The target was a DNA packaging protein, with this sequence: MLTLELEEVKNRLRVDHDFDDDEILGLIQASEQEIQGAVSGYGKANTFYKGNALYNLAVINQVGHHYENRSITSQFAKHNVAPSSLALIQSLRGAYALWKSEGSNIE

The starting binder was a nanobody, numbered sequentially along its chain: QWQLVESGGGLVQAGGSLRLSCTASGFTIGDYYMAWYRQTAGNEREWVAFIGIRGSTSYAKSVKGRFTISRDNAKNTVYLQMNSLKPEDTAVYYCATINKRTLTPDNYHWGQGTPVTVSS

Modelled complex:
Amino acid sequence: MLTLELEEVKNRLRVDHDFDDDEILGLIQASEQEIQGAVSGYGKANTFYKGNALYNLAVINQVGHHYENRSITSQFAKHNVAPSSLALIQSLRGAYALWKSEGSNIE
Amino acid sequence: QWQLVESGGGLVQAGGSLRLSCTASGFTIGDYYMAWYRQTAGNEREWVAFIGIRGSTSYAKSVKGRFTISRDNAKNTVYLQMNSLKPEDTAVYYCATINKRTLTPDNYHWGQGTPVTVSS
């Protein structure tokens, strides 16, 4: 659950035009699915992801990977994740396990 | 005054088809990014399909090739054509406007939902 504005995502990707807004929004949705699938399973822990800085960074890195390499066929059945996102996924798995064990639903 | 009203849900046998409609009032649907989500009991809403202002589309992996999102700006309506339906497609389906100022679904405008049941 990305909590950044589209313009902030675009700034981190160094995109200074609006022509690709449709594509970037679609990539955000797909990238959230990839990252969550690797950590908790998609749609299972939205509260954990809300406002989570590691998650936001992982999603943005994944969007940037797909956006910079638009001609590259995505192998979503195979792990096709940017190297910097792999380290963030491991950190998120650890944080998710702790969050789950504490039963925290503090908003 | 913004409203999104979904319709077209119902009971259908596996392998069948349904077309969902989402009609907007109080705003022009063609000026906004639109999406379909679905929700099963005890779970959070999951993204299904997206349509951009310029007509670009994207789909969740579980529905790609079976579902088609489209828009008719003259009728102020977004559609979800669902083909080759499976029991796991059973859910309440929602349409939403995506708020690009905050990308959190809690801040989208949501319809009331239309239930879809796919029986074996």

Every structure and outcome below was predicted by a structural model, so the effects are plausible but have not been checked by experiment.

## Mutant 1: S56→R

In the starting design, which served as the first template, binder S56 sat in CDR2 and rested against target D22. Swapping it for arginine was predicted to be harmful. The mutant could not be placed on the target with confidence, so there were no new contacts to inspect. Arginine might seem a natural partner for an aspartate, but this part of the loop probably lay too close to the target to fit such a long side chain.

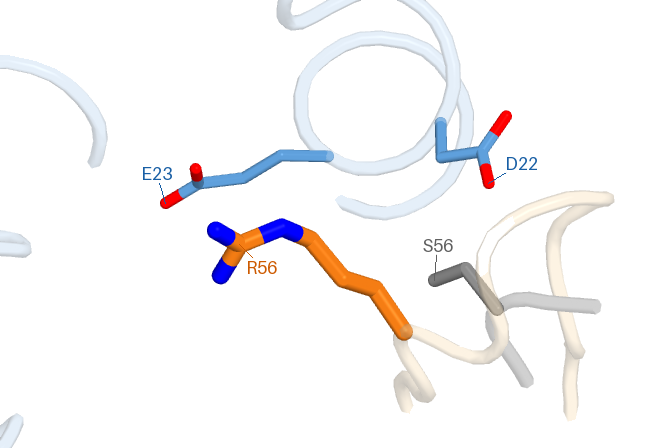
S56→R beside target D22 and E23, with the old side chain in gray, the new one in orange and the target's residues in blue. Each close-up shows one of several predicted models, with close polar atoms joined by dashes; a bond that most other predictions lack is treated as absent in the text.

## Mutant 2: D106→G

Binder D106, in CDR3, formed a salt bridge with target K50. Glycine in its place came out as harmful in the prediction, and the template stayed unchanged. No reliable binding arrangement emerged. The swap removed a charge, but glycine also gives the backbone much more freedom, and a looser CDR3 may have been the greater cost.

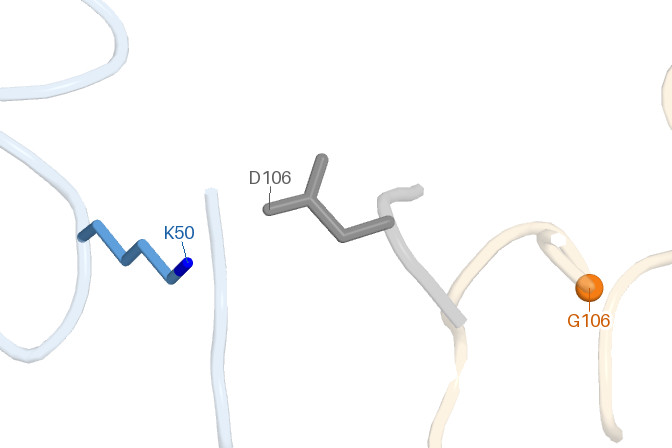
D106→G near target K50, with the mutant laid onto the earlier design's pose.

## Mutant 3: T104→D

T104, in the binder's CDR3, made a hydrogen bond to the backbone of target L2. Aspartate here was predicted to be very helpful, and this mutant became the template.

D104 paired backbone to backbone with target L2, lay against target T3 and formed a salt bridge with target K50. It probably helped by tying CDR3 to both the target's N-terminal stretch and a nearby positive charge. Elsewhere, binder E44 gained a backbone hydrogen bond with target G43, while binder Y33 lost its hydrogen bond to target D22 and binder K100 its salt bridge with target D21.

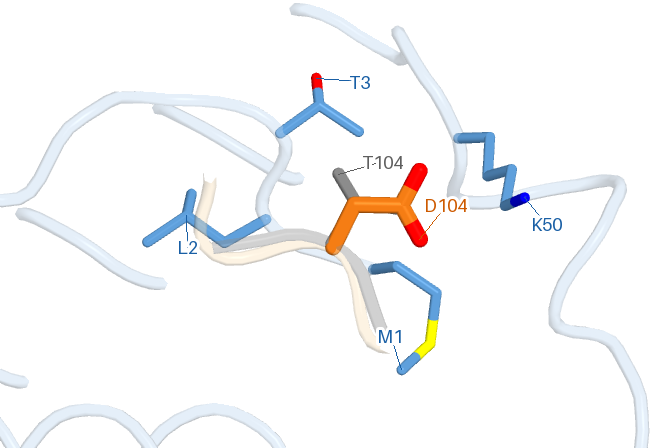
T104→D with target M1, L2, T3 and K50.

## Mutant 4: R101→G and D106→S

Two CDR3 residues changed together: R101, which only grazed target E5, and D106, the salt-bridge partner of target K50. The pair was predicted to be harmful and was dropped.

G101 still grazed target E5, and S106 made no lasting contact. Binder Y33 and K100 regained their bonds to target D22 and D21, but binder E44 lost hydrogen bonds to the backbone of target G43 and N46, and binder S56 stopped packing against target D22. Added flexibility, the missing salt bridge or both could have been responsible.

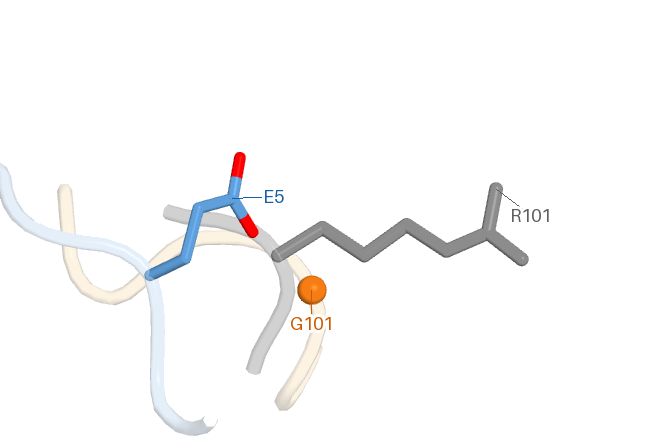
R101→G next to target E5.

## Mutant 5: R54→Y

Binder R54, in CDR2, hydrogen-bonded through its side chain to the backbone of target F19, and through its own backbone to target D22. The model rated tyrosine at this position harmful.

Y54 kept the backbone bond and packed against target D22, but the link to target F19 disappeared, as did the packing of binder S56. New contacts from binder Y33, W47 and K100 did not compensate. The long, flexible arginine seemed better able than a rigid ring to deliver a hydrogen bond to the target's backbone.

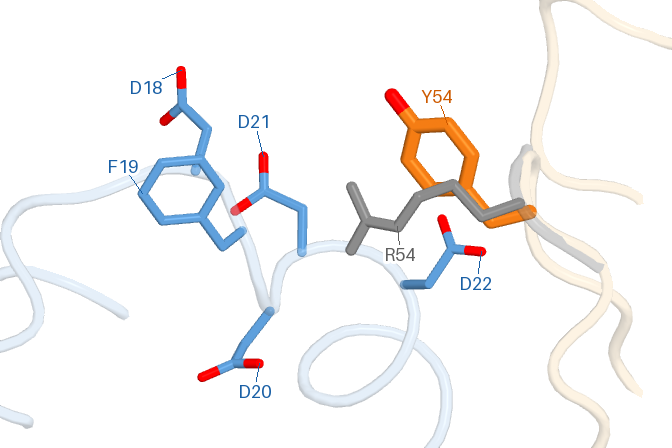
R54→Y alongside target residues D18 through D22.

## Mutant 6: R54→S

The same arginine, with its bonds to target F19 and D22, was shortened to serine. This swap was also predicted to be harmful, so the template kept R54.

S54 bonded to target D22 through both backbone and side chain, and binder Y33 and W47 gained hydrogen bonds. As with tyrosine, however, the bond to target F19 and the packing of binder S56 were lost. Together the two mutants suggested that arginine's reach, and perhaps its charge beside this acidic stretch, mattered more than extra contact with target D22.

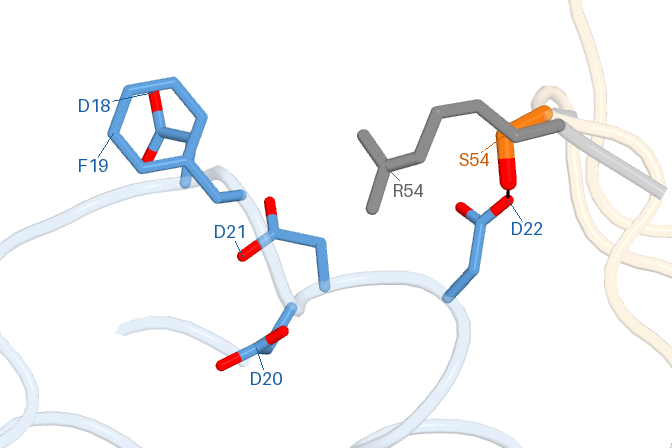
R54→S alongside target residues D18 through D22.

## Mutant 7: K100→H

K100, in the binder's CDR3, packed against target L6 and shared a backbone hydrogen bond with it. Histidine was predicted to be harmless but offered no advantage, and it was not carried forward.

H100 kept both contacts, probably because backbone pairing depends little on the side chain and either residue can lie against a leucine. Binder S58 picked up contact with target G26, while binder E44 lost its bond to the backbone of target N46.

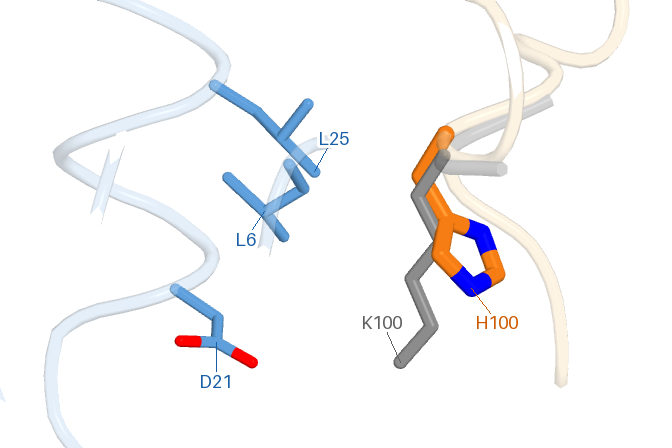
K100→H with target L6, D21 and L25.

## Mutant 8: G52→E

Binder G52, in CDR2, made only glancing contact with target D22. The prediction for glutamate was strongly harmful, and no dependable pose was found. A likely reason was lack of room: a side chain here could push CDR2 away from target D22, and a negative one would also repel it.

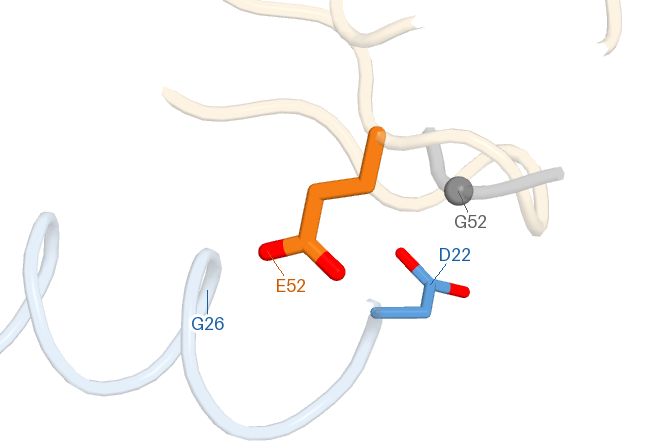
G52→E near target D22 and G26.

## Mutant 9: T102→S

T102, in the binder's CDR3, brushed target T3 and L4. Trimming it to serine was computed to be neutral, which left the template as it was. S102 brushed only target L4, while binder Y33 regained its hydrogen bond to target D22 and binder L103 packed against target E5. The threonine's methyl group appeared to contribute little.

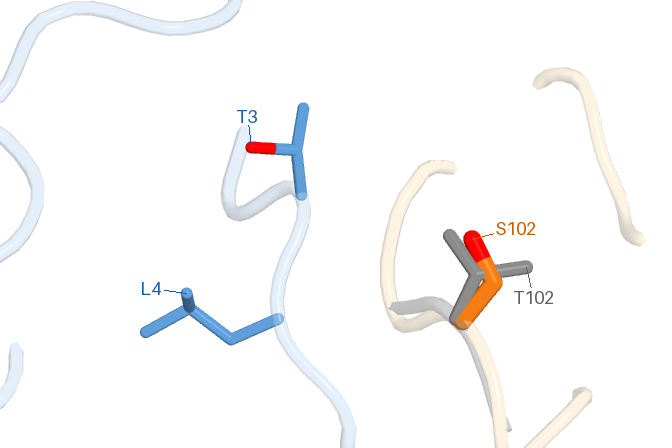
T102→S beside target T3 and L4.

## Mutant 10: T102→N

The same threonine, in light contact with target T3 and L4, was swapped for asparagine. The change was predicted to be helpful, and N102 joined D104 in the template.

N102 touched target L2, T3 and L4 only lightly, and the backbone of binder W47 gained a hydrogen bond to target Q33. These contacts did not clearly explain the gain. Asparagine adopts turn conformations more readily than threonine or serine, so it may have suited the shape of the loop.

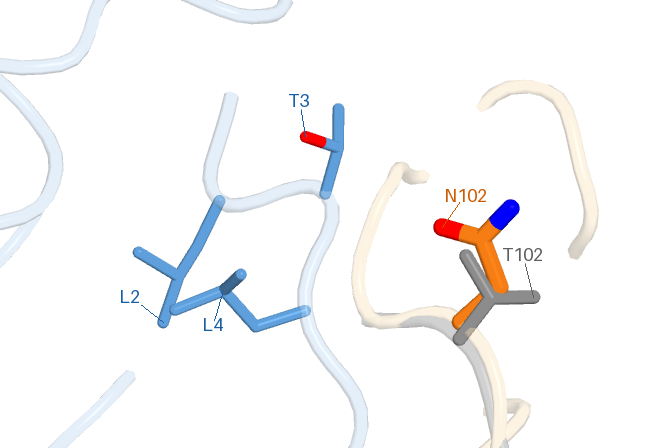
T102→N beside target L2, T3 and L4.

## Mutant 11: Y33→K

The ring of binder Y33, in CDR1, lay against target D22 and L25. Replacing it with lysine was predicted to be very harmful.

K33 formed a salt bridge with target D22 and still touched target L25, and binder I98 and L103 gained packing. However, target D22 lost its packing with binder R54 and its hydrogen bond with the backbone of binder G55, and binder W47 lost its bond to target Q33. The aromatic ring may have held the aspartate where CDR2 could grip it, a role that a flexible lysine did not fill despite its matching charge.

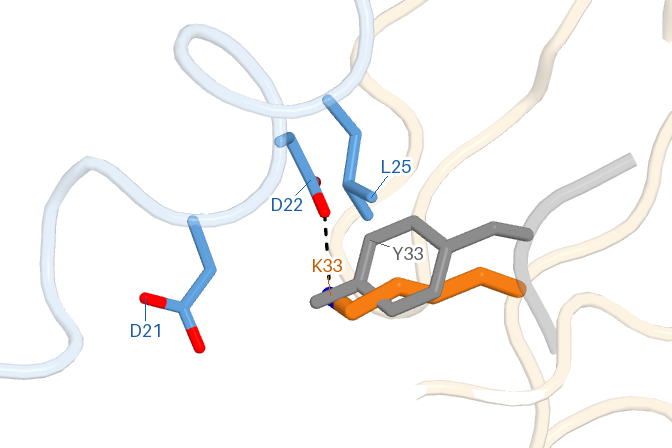
Y33→K with target D21, D22 and L25.

## Mutant 12: D106→E

Binder D106, salt-bridged to target K50, was lengthened to glutamate. In the model this was harmless, with no gain, and the template kept aspartate. E106 preserved the salt bridge, presumably because the flexible lysine could adjust to a longer partner. The backbone of binder K61 gained a hydrogen bond to target Q33, and binder L103 lost contact with target I28.

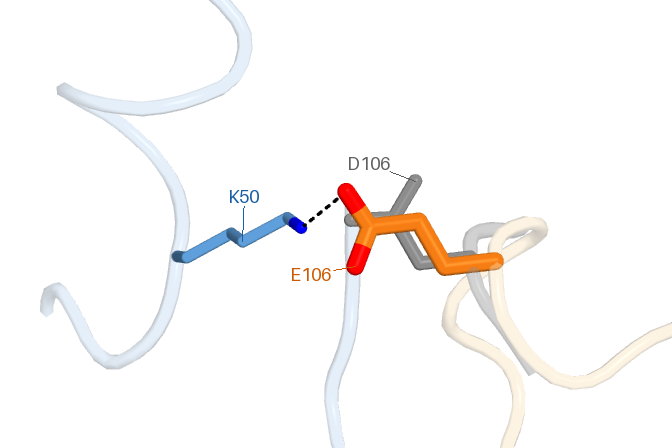
D106→E next to target K50.

## Mutant 13: I98→V

I98, in the binder's CDR3, was just within reach of target L25 and Q29. Valine was predicted to make no real difference and was not retained. V98 kept only the faint contact with target L25, while binder S58 and L103 gained packing against target G26 and E5, respectively. A slightly smaller branched hydrophobic residue seemed to fill the space adequately.

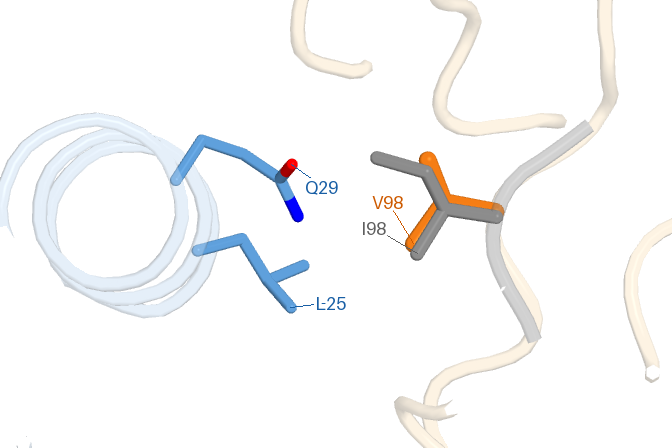
I98→V near target L25 and Q29.

## Mutant 14: G52→S and I53→T

These neighbours in the binder's CDR2 both met target D22, G52 with a slight touch and I53 with a backbone hydrogen bond. Together the swaps were predicted to be severely harmful.

S52 pressed against target D22, but T53 had no stable contact. Binder R54 and G55 also lost their backbone bonds to that aspartate, and R54 its packing. A restored salt bridge between binder K100 and target D21 did not offset this. The serine may have wedged the loop away, in line with the G52→E result, although I53→T could have shared the blame.

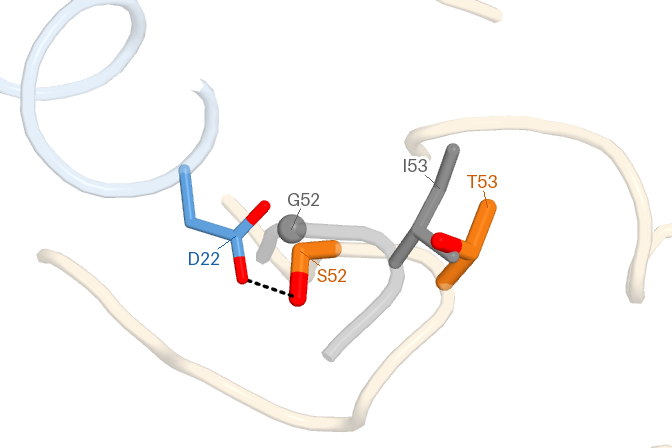
G52→S and I53→T beside target D22.

## Mutant 15: G55→S and D106→F

Binder G55, in CDR2, made a backbone hydrogen bond to target D22, and binder D106 paired with target K50. The combination was predicted to be harmless, though no better than the template, and neither swap was kept.

S55 maintained the backbone bond, while F106 only skimmed target K50. Unless the two swaps offset each other, the salt bridge from position 106 was dispensable here, perhaps because binder D104 already engaged the same lysine.

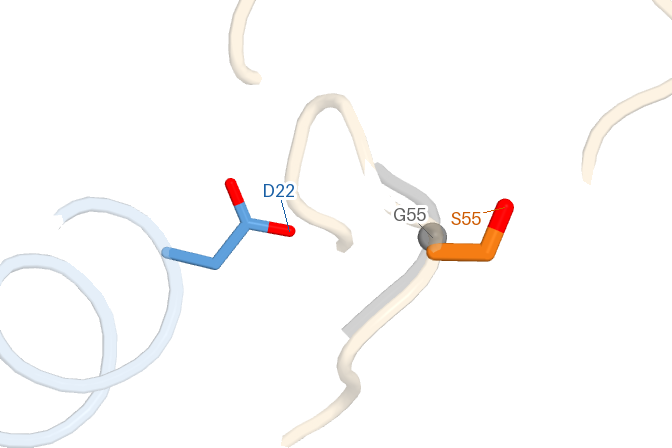
G55→S next to target D22.

## Mutant 16: G52→N

Binder G52, at the edge of contact with target D22, was changed on its own to asparagine. The predicted effect was very harmful, and the model did not settle on a convincing complex. Asparagine is uncharged, so repulsion alone could not account for the results at this position. Crowding, or a backbone shape that needed glycine, fitted the glutamate, serine and asparagine mutants alike.

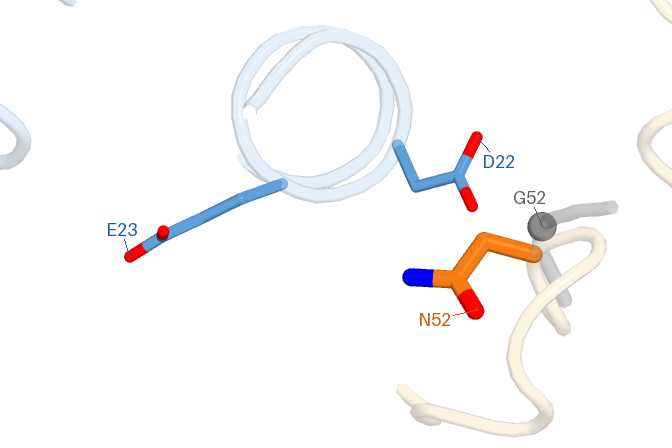
G52→N near target D22 and E23.

## Mutant 17: I98→T and D106→N

In the binder's CDR3, I98 lightly touched target L25 and Q29, and D106 held its salt bridge with target K50. Changing both was predicted to be highly harmful.

No trustworthy pose was obtained, so contacts could not explain the result. Position 98 had tolerated valine, and the similarly shaped threonine may have put a hydroxyl group in a hydrophobic spot. Neither swap was tried alone, however, so the cause remained open.

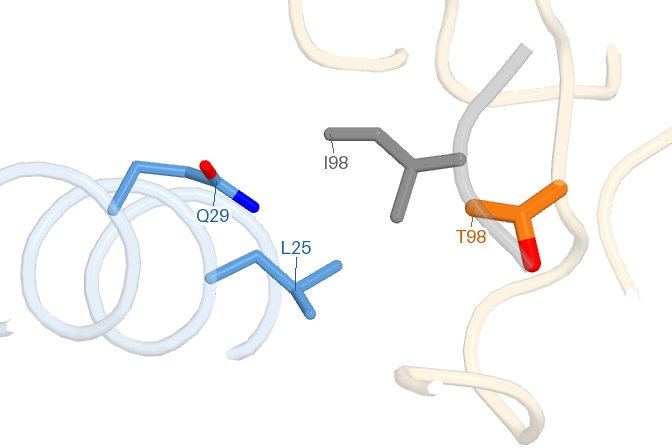
I98→T near target L25 and Q29.

## Mutant 18: S56→G and K100→I

Binder S56 packed against target D22 and bonded to it through the backbone, while binder K100 had both packing and backbone pairing with target L6. This pair of swaps was predicted to be helpful, and both entered the template.

G56 kept the backbone bond. I100 kept both contacts with target L6 and also reached target L25. Binder S58 gained packing against target G26, while binder R54 and L103 lost theirs against target D22 and I28. Isoleucine plausibly suited the two leucines better than lysine, and glycine may have eased the CDR2 turn, but neither swap could be credited separately.

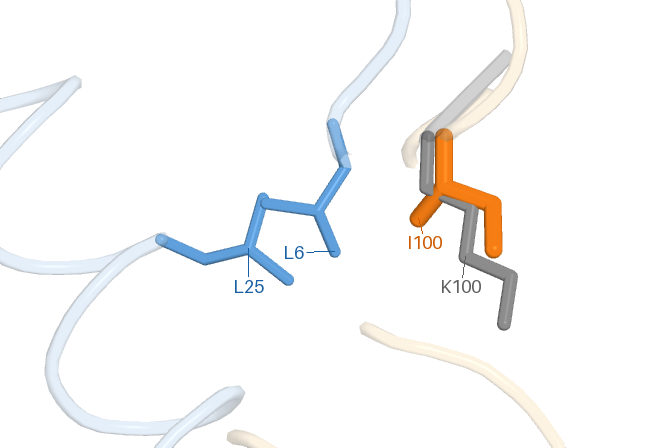
K100→I with target L6 and L25.

## The final template

The best design overall was mutant 18, which carried S56→G, K100→I, T102→N and T104→D. It ranked far above the starting design, and its interface was predicted with moderate confidence.

Its sequence was: QWQLVESGGGLVQAGGSLRLSCTASGFTIGDYYMAWYRQTAGNEREWVAFIGIRGGTSYAKSVKGRFTISRDNAKNTVYLQMNSLKPEDTAVYYCATINIRNLDPDNYHWGQGTPVTVSS

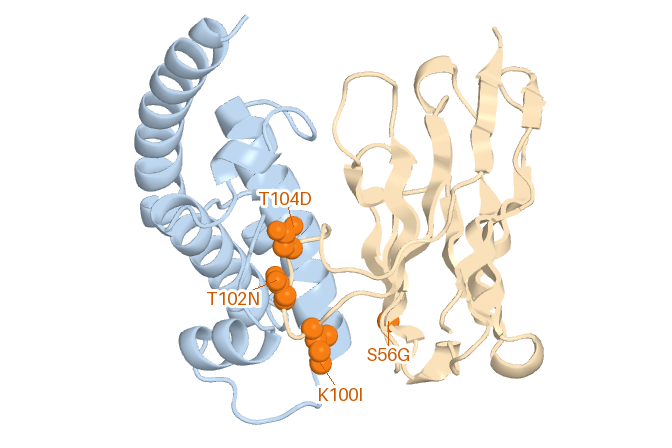
The whole final complex, with the target in pale blue, the binder in pale orange and the side chains that differ from the start as orange spheres.

## What this target wanted from a binder

The predictions favored a compact CDR2 wrapped around target D22, with the backbone of binder residues 53 to 56 supplying hydrogen bonds. That arrangement went with glycine at 52, a small residue at 56, and arginine at 54 to reach the backbone of target D18 and F19. Beside it, the aromatic rings of binder Y33 and F50 covered target D22 and L25.

In CDR3, they favored backbone pairing from binder positions 100, 103 and 104 to target L6, L4 and L2. Aspartate at 104, facing target K50, gave the largest predicted gain. Asparagine was preferred at 102, a branched hydrophobic residue suited 98, and isoleucine at 100 did well in the company of G56. Position 106 accepted either acid, and also phenylalanine when paired with G55→S. Binder framework residues, including Y37, E44, E46 and W47, extended the modelled interface over target Q29, Y42, G43 and N46, but were never varied.

The predictions disfavored every side chain tried at binder position 52, arginine at 56, lysine at 33, glycine at 106 and both replacements of R54. Around target D22 in particular, they favored preserving the close fit of the binder's backbone over adding an opposite charge.